The target was a HEPN domain-containing protein from Cyanobacteriota.

Target sequence: MPPEEDARAILRLAMRHEQSLGASLDPAFAQENWGFLAQQCVENLLKGLIVLSGEQPPLSHDLERLQLLAGVVLPEELLALQEFAVKARYSPEETPLSGSRVELLARIRQLRGELDSLLEGTGRPATGTD

Starting minibinder: SKEEDEREVRRKTAIYRRAIKKQVEQVKREKGLQAAVDWLNVLIAVFKRVVARLEASGKDPVKLAIYKNYLELAKEFKREVLAEM

The two are predicted to dock like this:
Amino acid sequence: MPPEEDARAILRLAMRHEQSLGASLDPAFAQENWGFLAQQCVENLLKGLIVLSGEQPPLSHDLERLQLLAGVVLPEELLALQEFAVKARYSPEETPLSGSRVELLARIRQLRGELDSLLEGTGRPATGTD
Amino acid sequence: SKEEDEREVRRKTAIYRRAIKKQVEQVKREKGLQAAVDWLNVLIAVFKRVVARLEASGKDPVKLAIYKNYLELAKEFKREVLAEM
Repeated sequence: MPPEEDARAILRLAMRHEQSLGASLDPAFAQENWGFLAQQCVENLLKGLIVLSGEQPPLSHDLERLQLLAGVVLPEELLALQEFAVKARYSPEETPLSGSRVELLARIRQLRGELDSLLEGTGRPATGTD
Repeated sequence: SKEEDEREVRRKTAIYRRAIKKQVEQVKREKGLQAAVDWLNVLIAVFKRVVARLEASGKDPVKLAIYKNYLELAKEFKREVLAEM
């Protein structure tokens, strides 16, 4: 139960970021802020998958490394969000998004669905009220 | 279908092989052969646990096949790195 509880806690954090991403699809919202939230969301989803396997996630923002521990290979447009963890910190206006916000968010939601699916397999027992 | 499932397993396995190869080469270059072995041991441990869980549940044979392949890839790369030592 602790790995599932830890994964659900990380999932809740990732879903708060996902909700914010969905609320800020308008390009008037600063691109570097959207990219940073998207990278954080992906990072947390990968860490949730690692925790569910029973491992401690490394202290890393490296999506290429995290994805392998999580047993996934992200599409290139999600991997490119890595630039917002490092490069955008120094030159935010020079870091374009790797795709449209709608497309990126759809990919993030697909990744979340993988974690949701694994957590559904650990769900609560049915109550026997009949 | 069974044919679609087998294609998905092959597709994911091929993609993962390329990704793990890239990371193994980077670790070897930056930190040496022993560090690459240590990293591959972590992957093997993770995938053994995932495979055991999927076998126990019996609910997702496609995912089980994929993670079995990931486990074998990690073992294959470990053997290759050990052979360089």

All structures and effects on binding described here were predicted, so they are plausible estimates rather than measurements.

## Round 1: position 47

Alanine in place of Phe47, on the binder's second helix, was strongly disfavored by the calculation. The phenyl ring had rested on target Gly71, and without it the binder could not be placed reliably. Glycine leaves its backbone exposed, and a methyl group was probably too small to cover it.

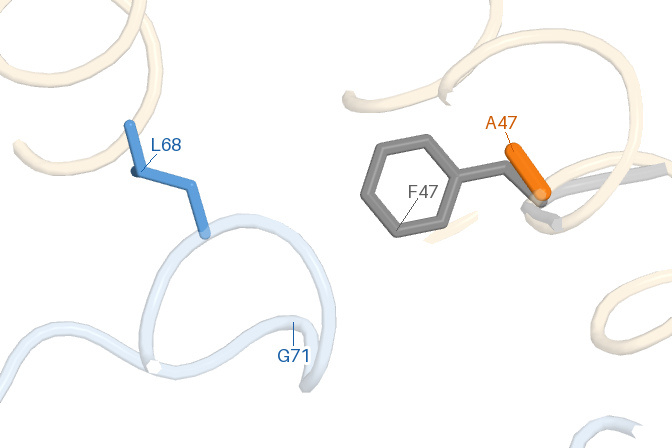
Alanine in place of Phe47, overlaid on the earlier pose near target Leu68 and Gly71, with the old side chain gray, the new one orange and target residues blue. These views use one predicted model apiece and draw its polar contacts as dashes; a bond that most other predictions lack is treated as absent in the text.

## Round 2: position 53

Lysine in place of Arg53, on the second helix, made little difference to the calculation. Both side chains donated a hydrogen bond to the backbone of target Leu52, suggesting that either long, positive residue could serve. The starting design remained the current lead.

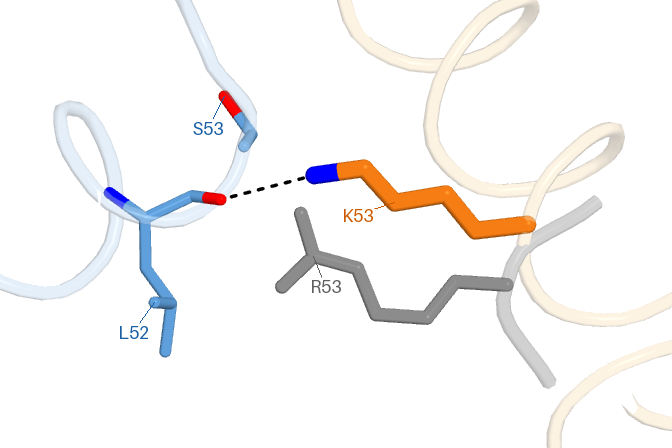
Lysine in place of Arg53, beside target Leu52 and Ser53.

## Round 3: position 49

Valine in place of Arg49, on the second helix, was disfavored. Arginine had formed a salt bridge with target Glu55, which a short, uncharged side chain cannot do. That loss was a likely cause, although the variant's placement was too uncertain to show its contacts.

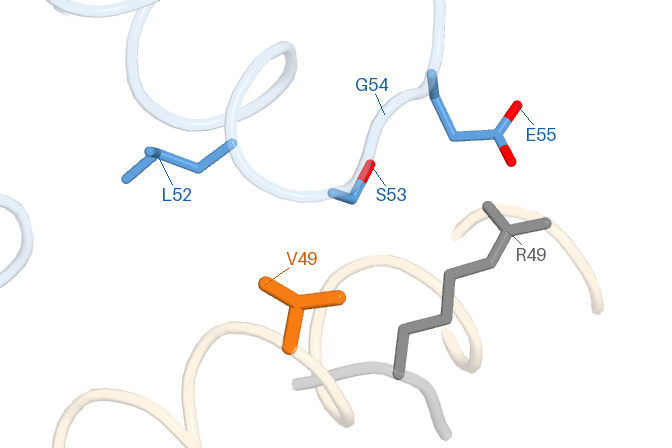
Valine in place of Arg49, near target Leu52, Ser53, Gly54 and Glu55.

## Round 4: position 23

Phenylalanine in place of Gln23, on the first helix, was favored by the calculation and entered the current lead. Glutamine had leaned on target Leu68, whereas the ring also reached Glu64 and Arg65, probably covering the nonpolar parts of these side chains. Elsewhere, binder Val46 met target Leu69, and binder Arg53 paired with target Glu4.

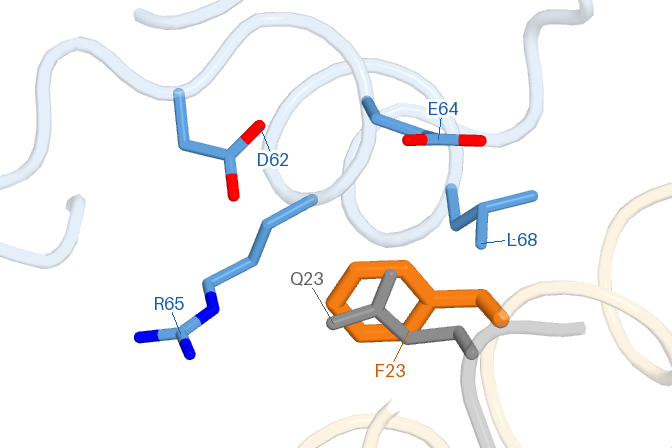
Phenylalanine in place of Gln23, with target Asp62, Glu64, Arg65 and Leu68.

## Round 5: position 39

With methionine in place of Trp39, on the second helix, the design was disfavored. Tryptophan had lain against target Arg65 and Leu68, while methionine touched Arg65 and Leu69. Binder Leu43 picked up target Leu68, but binder Val46 left target Leu69 and binder Tyr67 lost its hydrogen bond to the backbone of target Ala70. The cost may therefore have been spread across the interface.

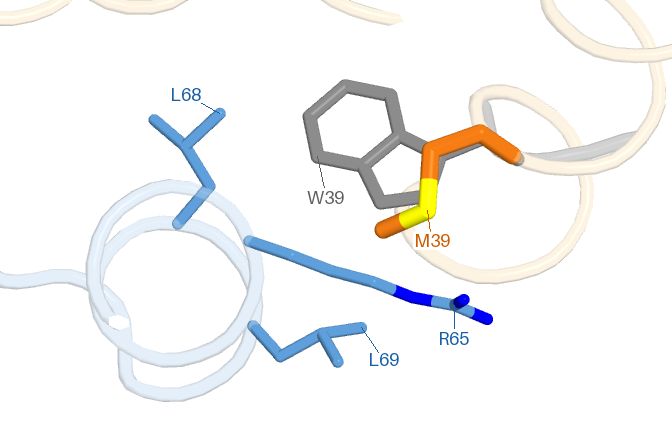
Methionine in place of Trp39, with target Arg65, Leu68 and Leu69.

## Round 6: position 49

Valine in place of Arg49, now alongside Phe23, was heavily disfavored. In the current lead, arginine touched target Ser53 and paired with Glu55. The variant again had no dependable placement, consistent with a need for length and positive charge beside this target loop.

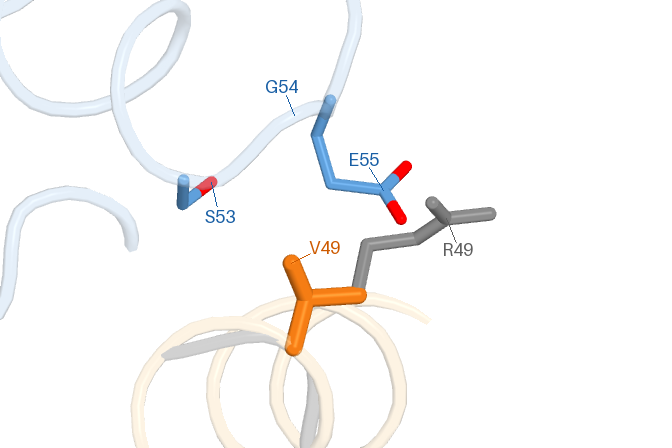
Valine in place of Arg49, overlaid on the earlier pose near target Ser53, Gly54 and Glu55.

## Round 7: position 43

Valine in place of Leu43, on the second helix, came out about level and was not kept. Either hydrophobic residue reached target Leu69. Binder Val46 lost its contact with that leucine, while binder Arg49 gained a hydrogen bond to the backbone of target Gly54.

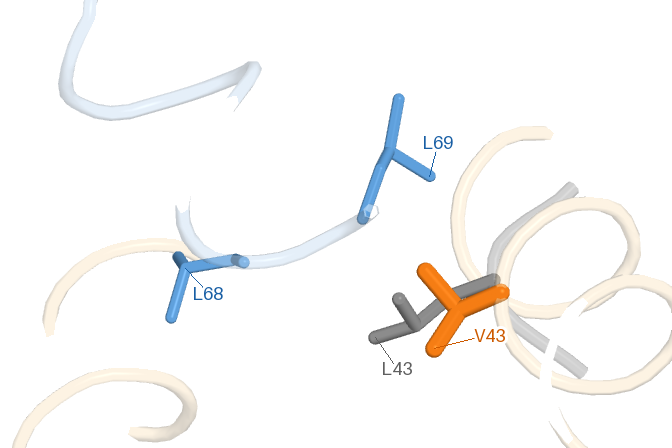
Valine in place of Leu43, beside target Leu68 and Leu69.

## Round 8: position 20

Leucine in place of Ile20, on the first helix, gave a design that the calculation favored, and it became the current lead. Both isomers only grazed target Leu68, and binder Val46 lost contact with target Leu69. The contacts did not explain the gain.

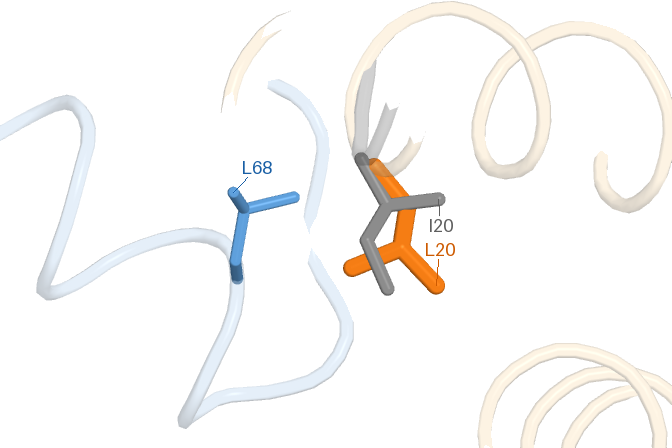
Leucine in place of Ile20, near target Leu68.

## Round 9: position 26

Arginine in place of Gln26, on the first helix, was strongly favored and carried forward. Glutamine had scarcely reached target Glu64, but arginine formed salt bridges with both Asp62 and Glu64. Its length and broad positive tip apparently suited this acidic pair. Binder Leu20 also settled against target Leu68, while binder Lys63 lost a salt bridge to target Glu114.

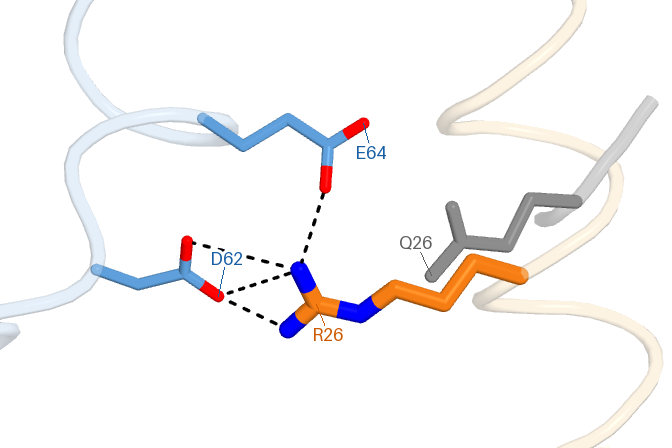
Arginine in place of Gln26, with target Asp62 and Glu64.

## Round 10: position 23

Isoleucine in place of Phe23 was disfavored by a wide margin. It kept contact with target Glu64 and Leu68 but missed Arg65, and binder Leu20 came away from Leu68. New contacts from binder Lys22 to target Glu64 and from binder Arg49 to target Ser53 did not compensate. The ring's breadth seemed to matter beyond hydrophobicity alone.

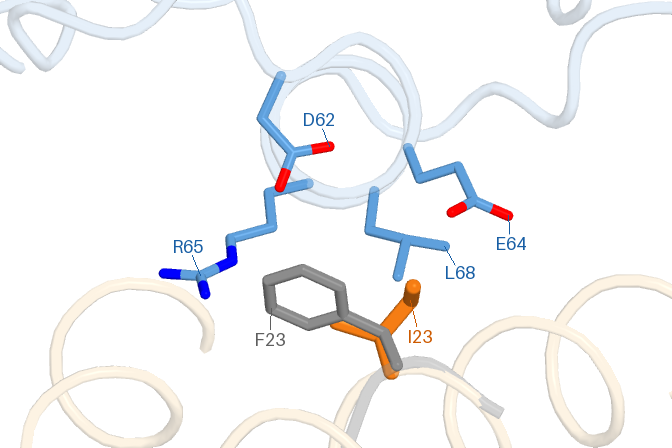
Isoleucine in place of Phe23, with target Asp62, Glu64, Arg65 and Leu68.

## Round 11: position 26

With histidine in place of Arg26, the calculation sharply disfavored the design. The salt bridges to target Asp62 and Glu64 disappeared, as did binder Leu20's contact with target Leu68. Histidine made no lasting contact, presumably because it is shorter and mostly uncharged.

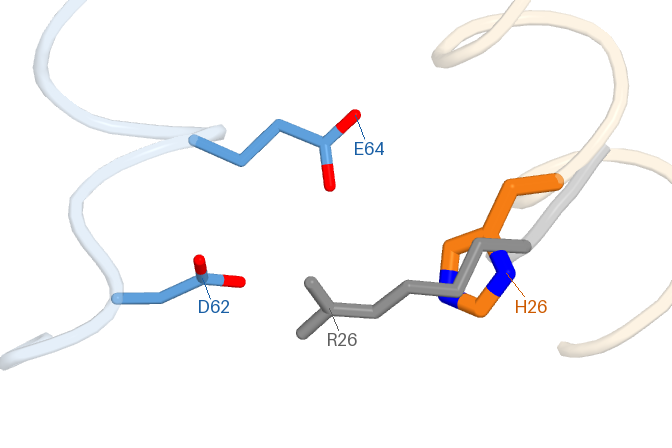
Histidine in place of Arg26, near target Asp62 and Glu64.

## Round 12: position 16

Glutamate in place of Tyr16, on the first helix, was strongly disfavored. Tyrosine had hydrogen-bonded to the backbone of target Leu68 and covered Leu68, Gly71 and Val73. No trustworthy arrangement emerged for the variant, and a charged carboxylate was probably a poor match for this largely nonpolar patch.

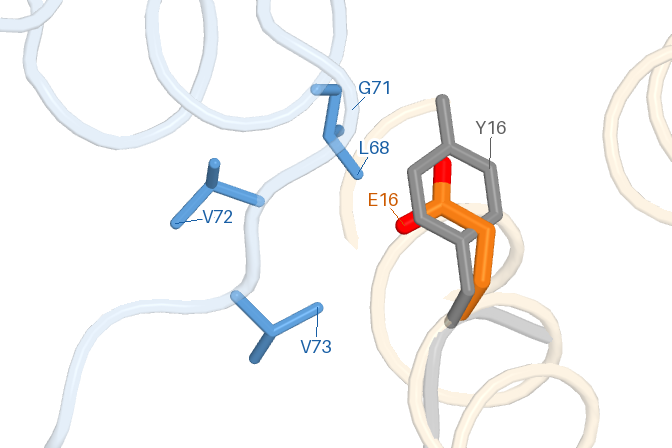
Glutamate in place of Tyr16, overlaid on the earlier pose near target Leu68, Gly71, Val72 and Val73.

## Round 13: position 19

Valine in place of Ala19, on the first helix, was heavily disfavored by the calculation. Alanine had touched target Val73, and valine reached Leu68 as well, while binder Arg53 paired with target Glu4. Added contacts did not account for the decline. Crowding, or valine's weaker tendency to form helices, may have been responsible.

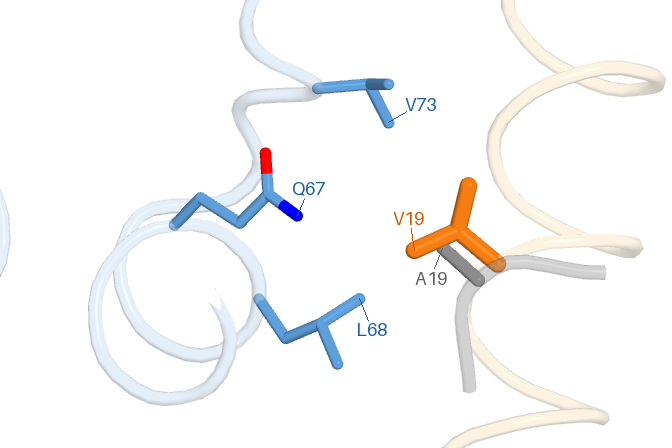
Valine in place of Ala19, with target Gln67, Leu68 and Val73.

## Round 14: position 39

Glutamate in place of Trp39 was favored, and the swap joined the current lead. Tryptophan had covered target Leu68 and Leu69, whereas glutamate lay against Arg65 and formed a salt bridge with it.

The binder also shifted. Its Lys22 paired with target Glu76, its Phe23 made a backbone hydrogen bond to target Glu64, and its Leu43 reached target Leu68. Binder Phe47 and Val50 left target Gly71 and Ser53, respectively. The gain could have come from this rearrangement as much as from the charge.

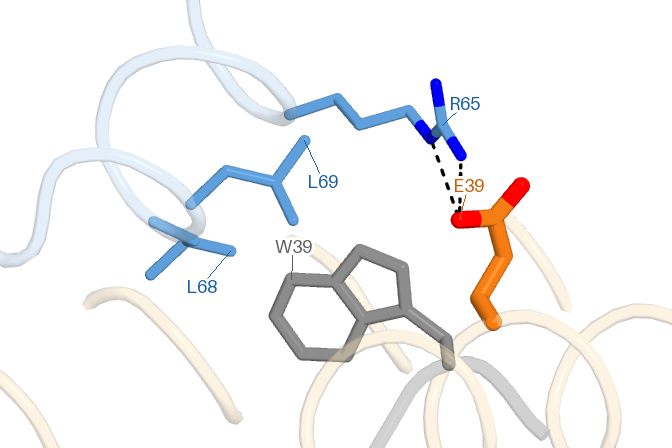
Glutamate in place of Trp39, with target Arg65, Leu68 and Leu69.

## Round 15: position 53

Lysine in place of Arg53, retried in the shifted binder, was neither favored nor disfavored, and arginine stayed. It had hydrogen-bonded to the backbone of target Ser53, touched Gly54 and paired with Glu55. Lysine merely brushed Ser53 and Gly54, so those interactions appeared dispensable.

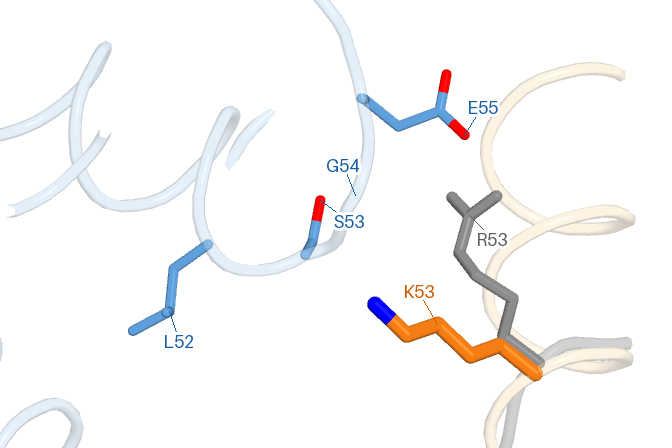
Lysine in place of Arg53, near target Leu52, Ser53, Gly54 and Glu55.

## Round 16: position 43

Valine in place of Leu43 again left the prediction essentially unchanged. Leucine had rested on target Leu68 and Leu69, while valine only skimmed Leu69. Close packing here seemed to contribute little, and the current lead kept leucine.

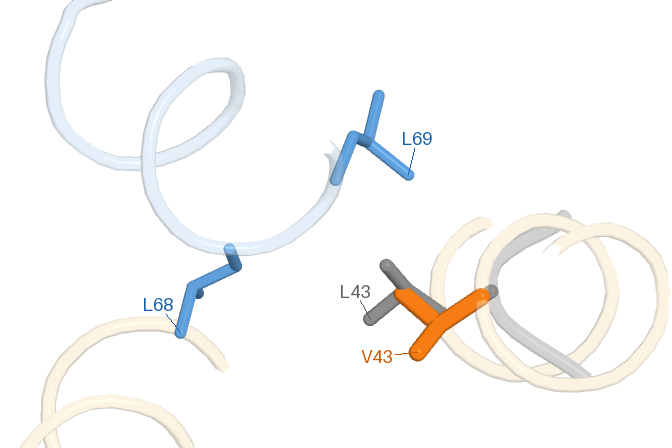
Valine in place of Leu43, with target Leu68 and Leu69.

## Round 17: position 19

Serine in place of Ala19 drew no clear preference from the calculation and was not adopted. Both touched target Val73, although binder Phe23 lost its backbone hydrogen bond to target Glu64. Set beside the valine result, this suggested that small size mattered more than polarity.

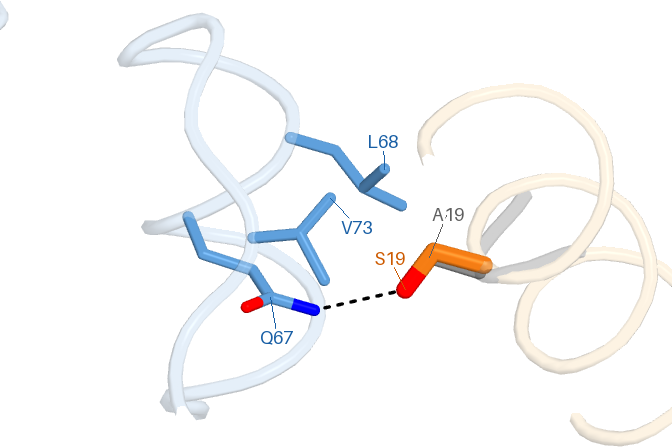
Serine in place of Ala19, with target Gln67, Leu68 and Val73.

## Round 18: position 39

Histidine in place of Glu39 roughly tied with the current lead, which kept glutamate. Histidine still lay against target Arg65, but the salt bridge was gone, along with binder Phe23's backbone hydrogen bond to target Glu64. Neither interaction therefore looked essential.

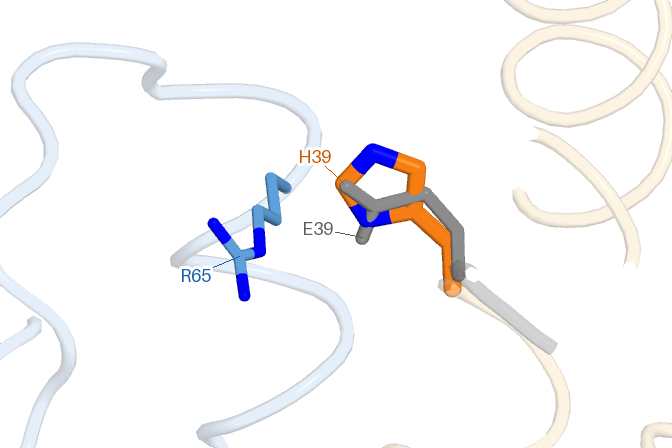
Histidine in place of Glu39, beside target Arg65.

## Round 19: position 12

Aspartate in place of Lys12, on the first helix, had no appreciable effect and was not retained. Neither residue held a consistent contact with the target, which probably explained why reversing the charge was tolerated.

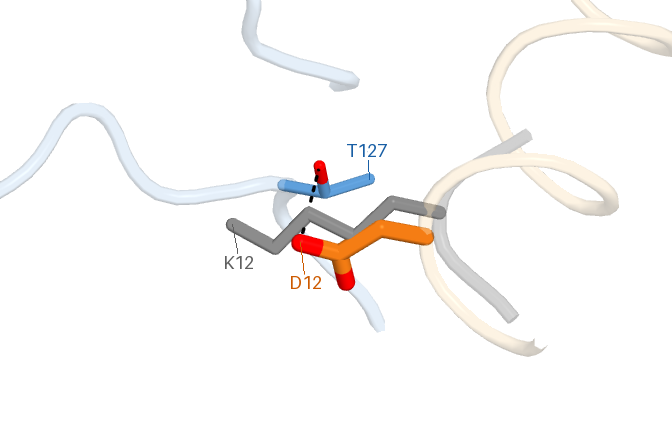
Aspartate in place of Lys12, with target Thr127.

## Overall result

The best design came from round 14 and was strongly favored over the start. It carried leucine in place of Ile20, phenylalanine in place of Gln23, arginine in place of Gln26 and glutamate in place of Trp39, and its interface was predicted with confidence.

Final sequence: SKEEDEREVRRKTAIYRRALKKFVERVKREKGLQAAVDELNVLIAVFKRVVARLEASGKDPVKLAIYKNYLELAKEFKREVLAEM

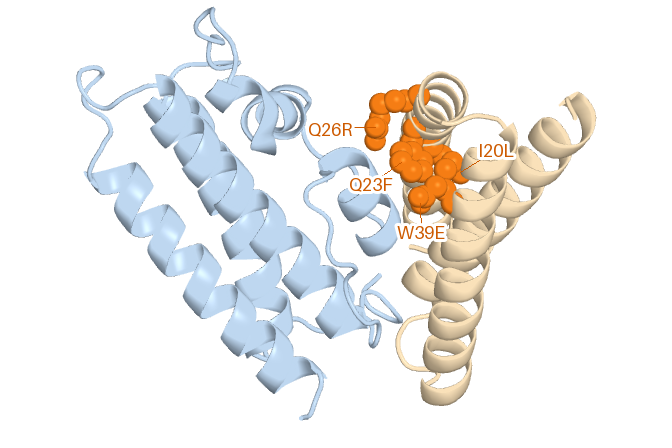
The final complex, with the target pale blue, the binder pale orange and side chains that differ from the start as orange spheres.

The predictions favored a binder that covered the target's Leu68, Gly71 and Val73 patch and paired with the acidic residues around it. On the binder's first helix, that meant aromatic rings at Tyr16 and Phe23, a small residue at position 19, leucine at 20, and a long, positive Arg26 facing target Asp62 and Glu64.

On the second helix, the calculation preferred Arg49 opposite target Glu55 and a ring at Phe47, although both were tested only before the binder shifted. Glutamate or histidine served at position 39, beside target Arg65. Binder positions 12, 43 and 53 tolerated the swaps tried.

The predictions argued against glutamate at binder position 16, beta-branched residues at 19 or 23, methionine at 39, alanine at 47, and shorter, uncharged replacements for the arginines at 26 and 49.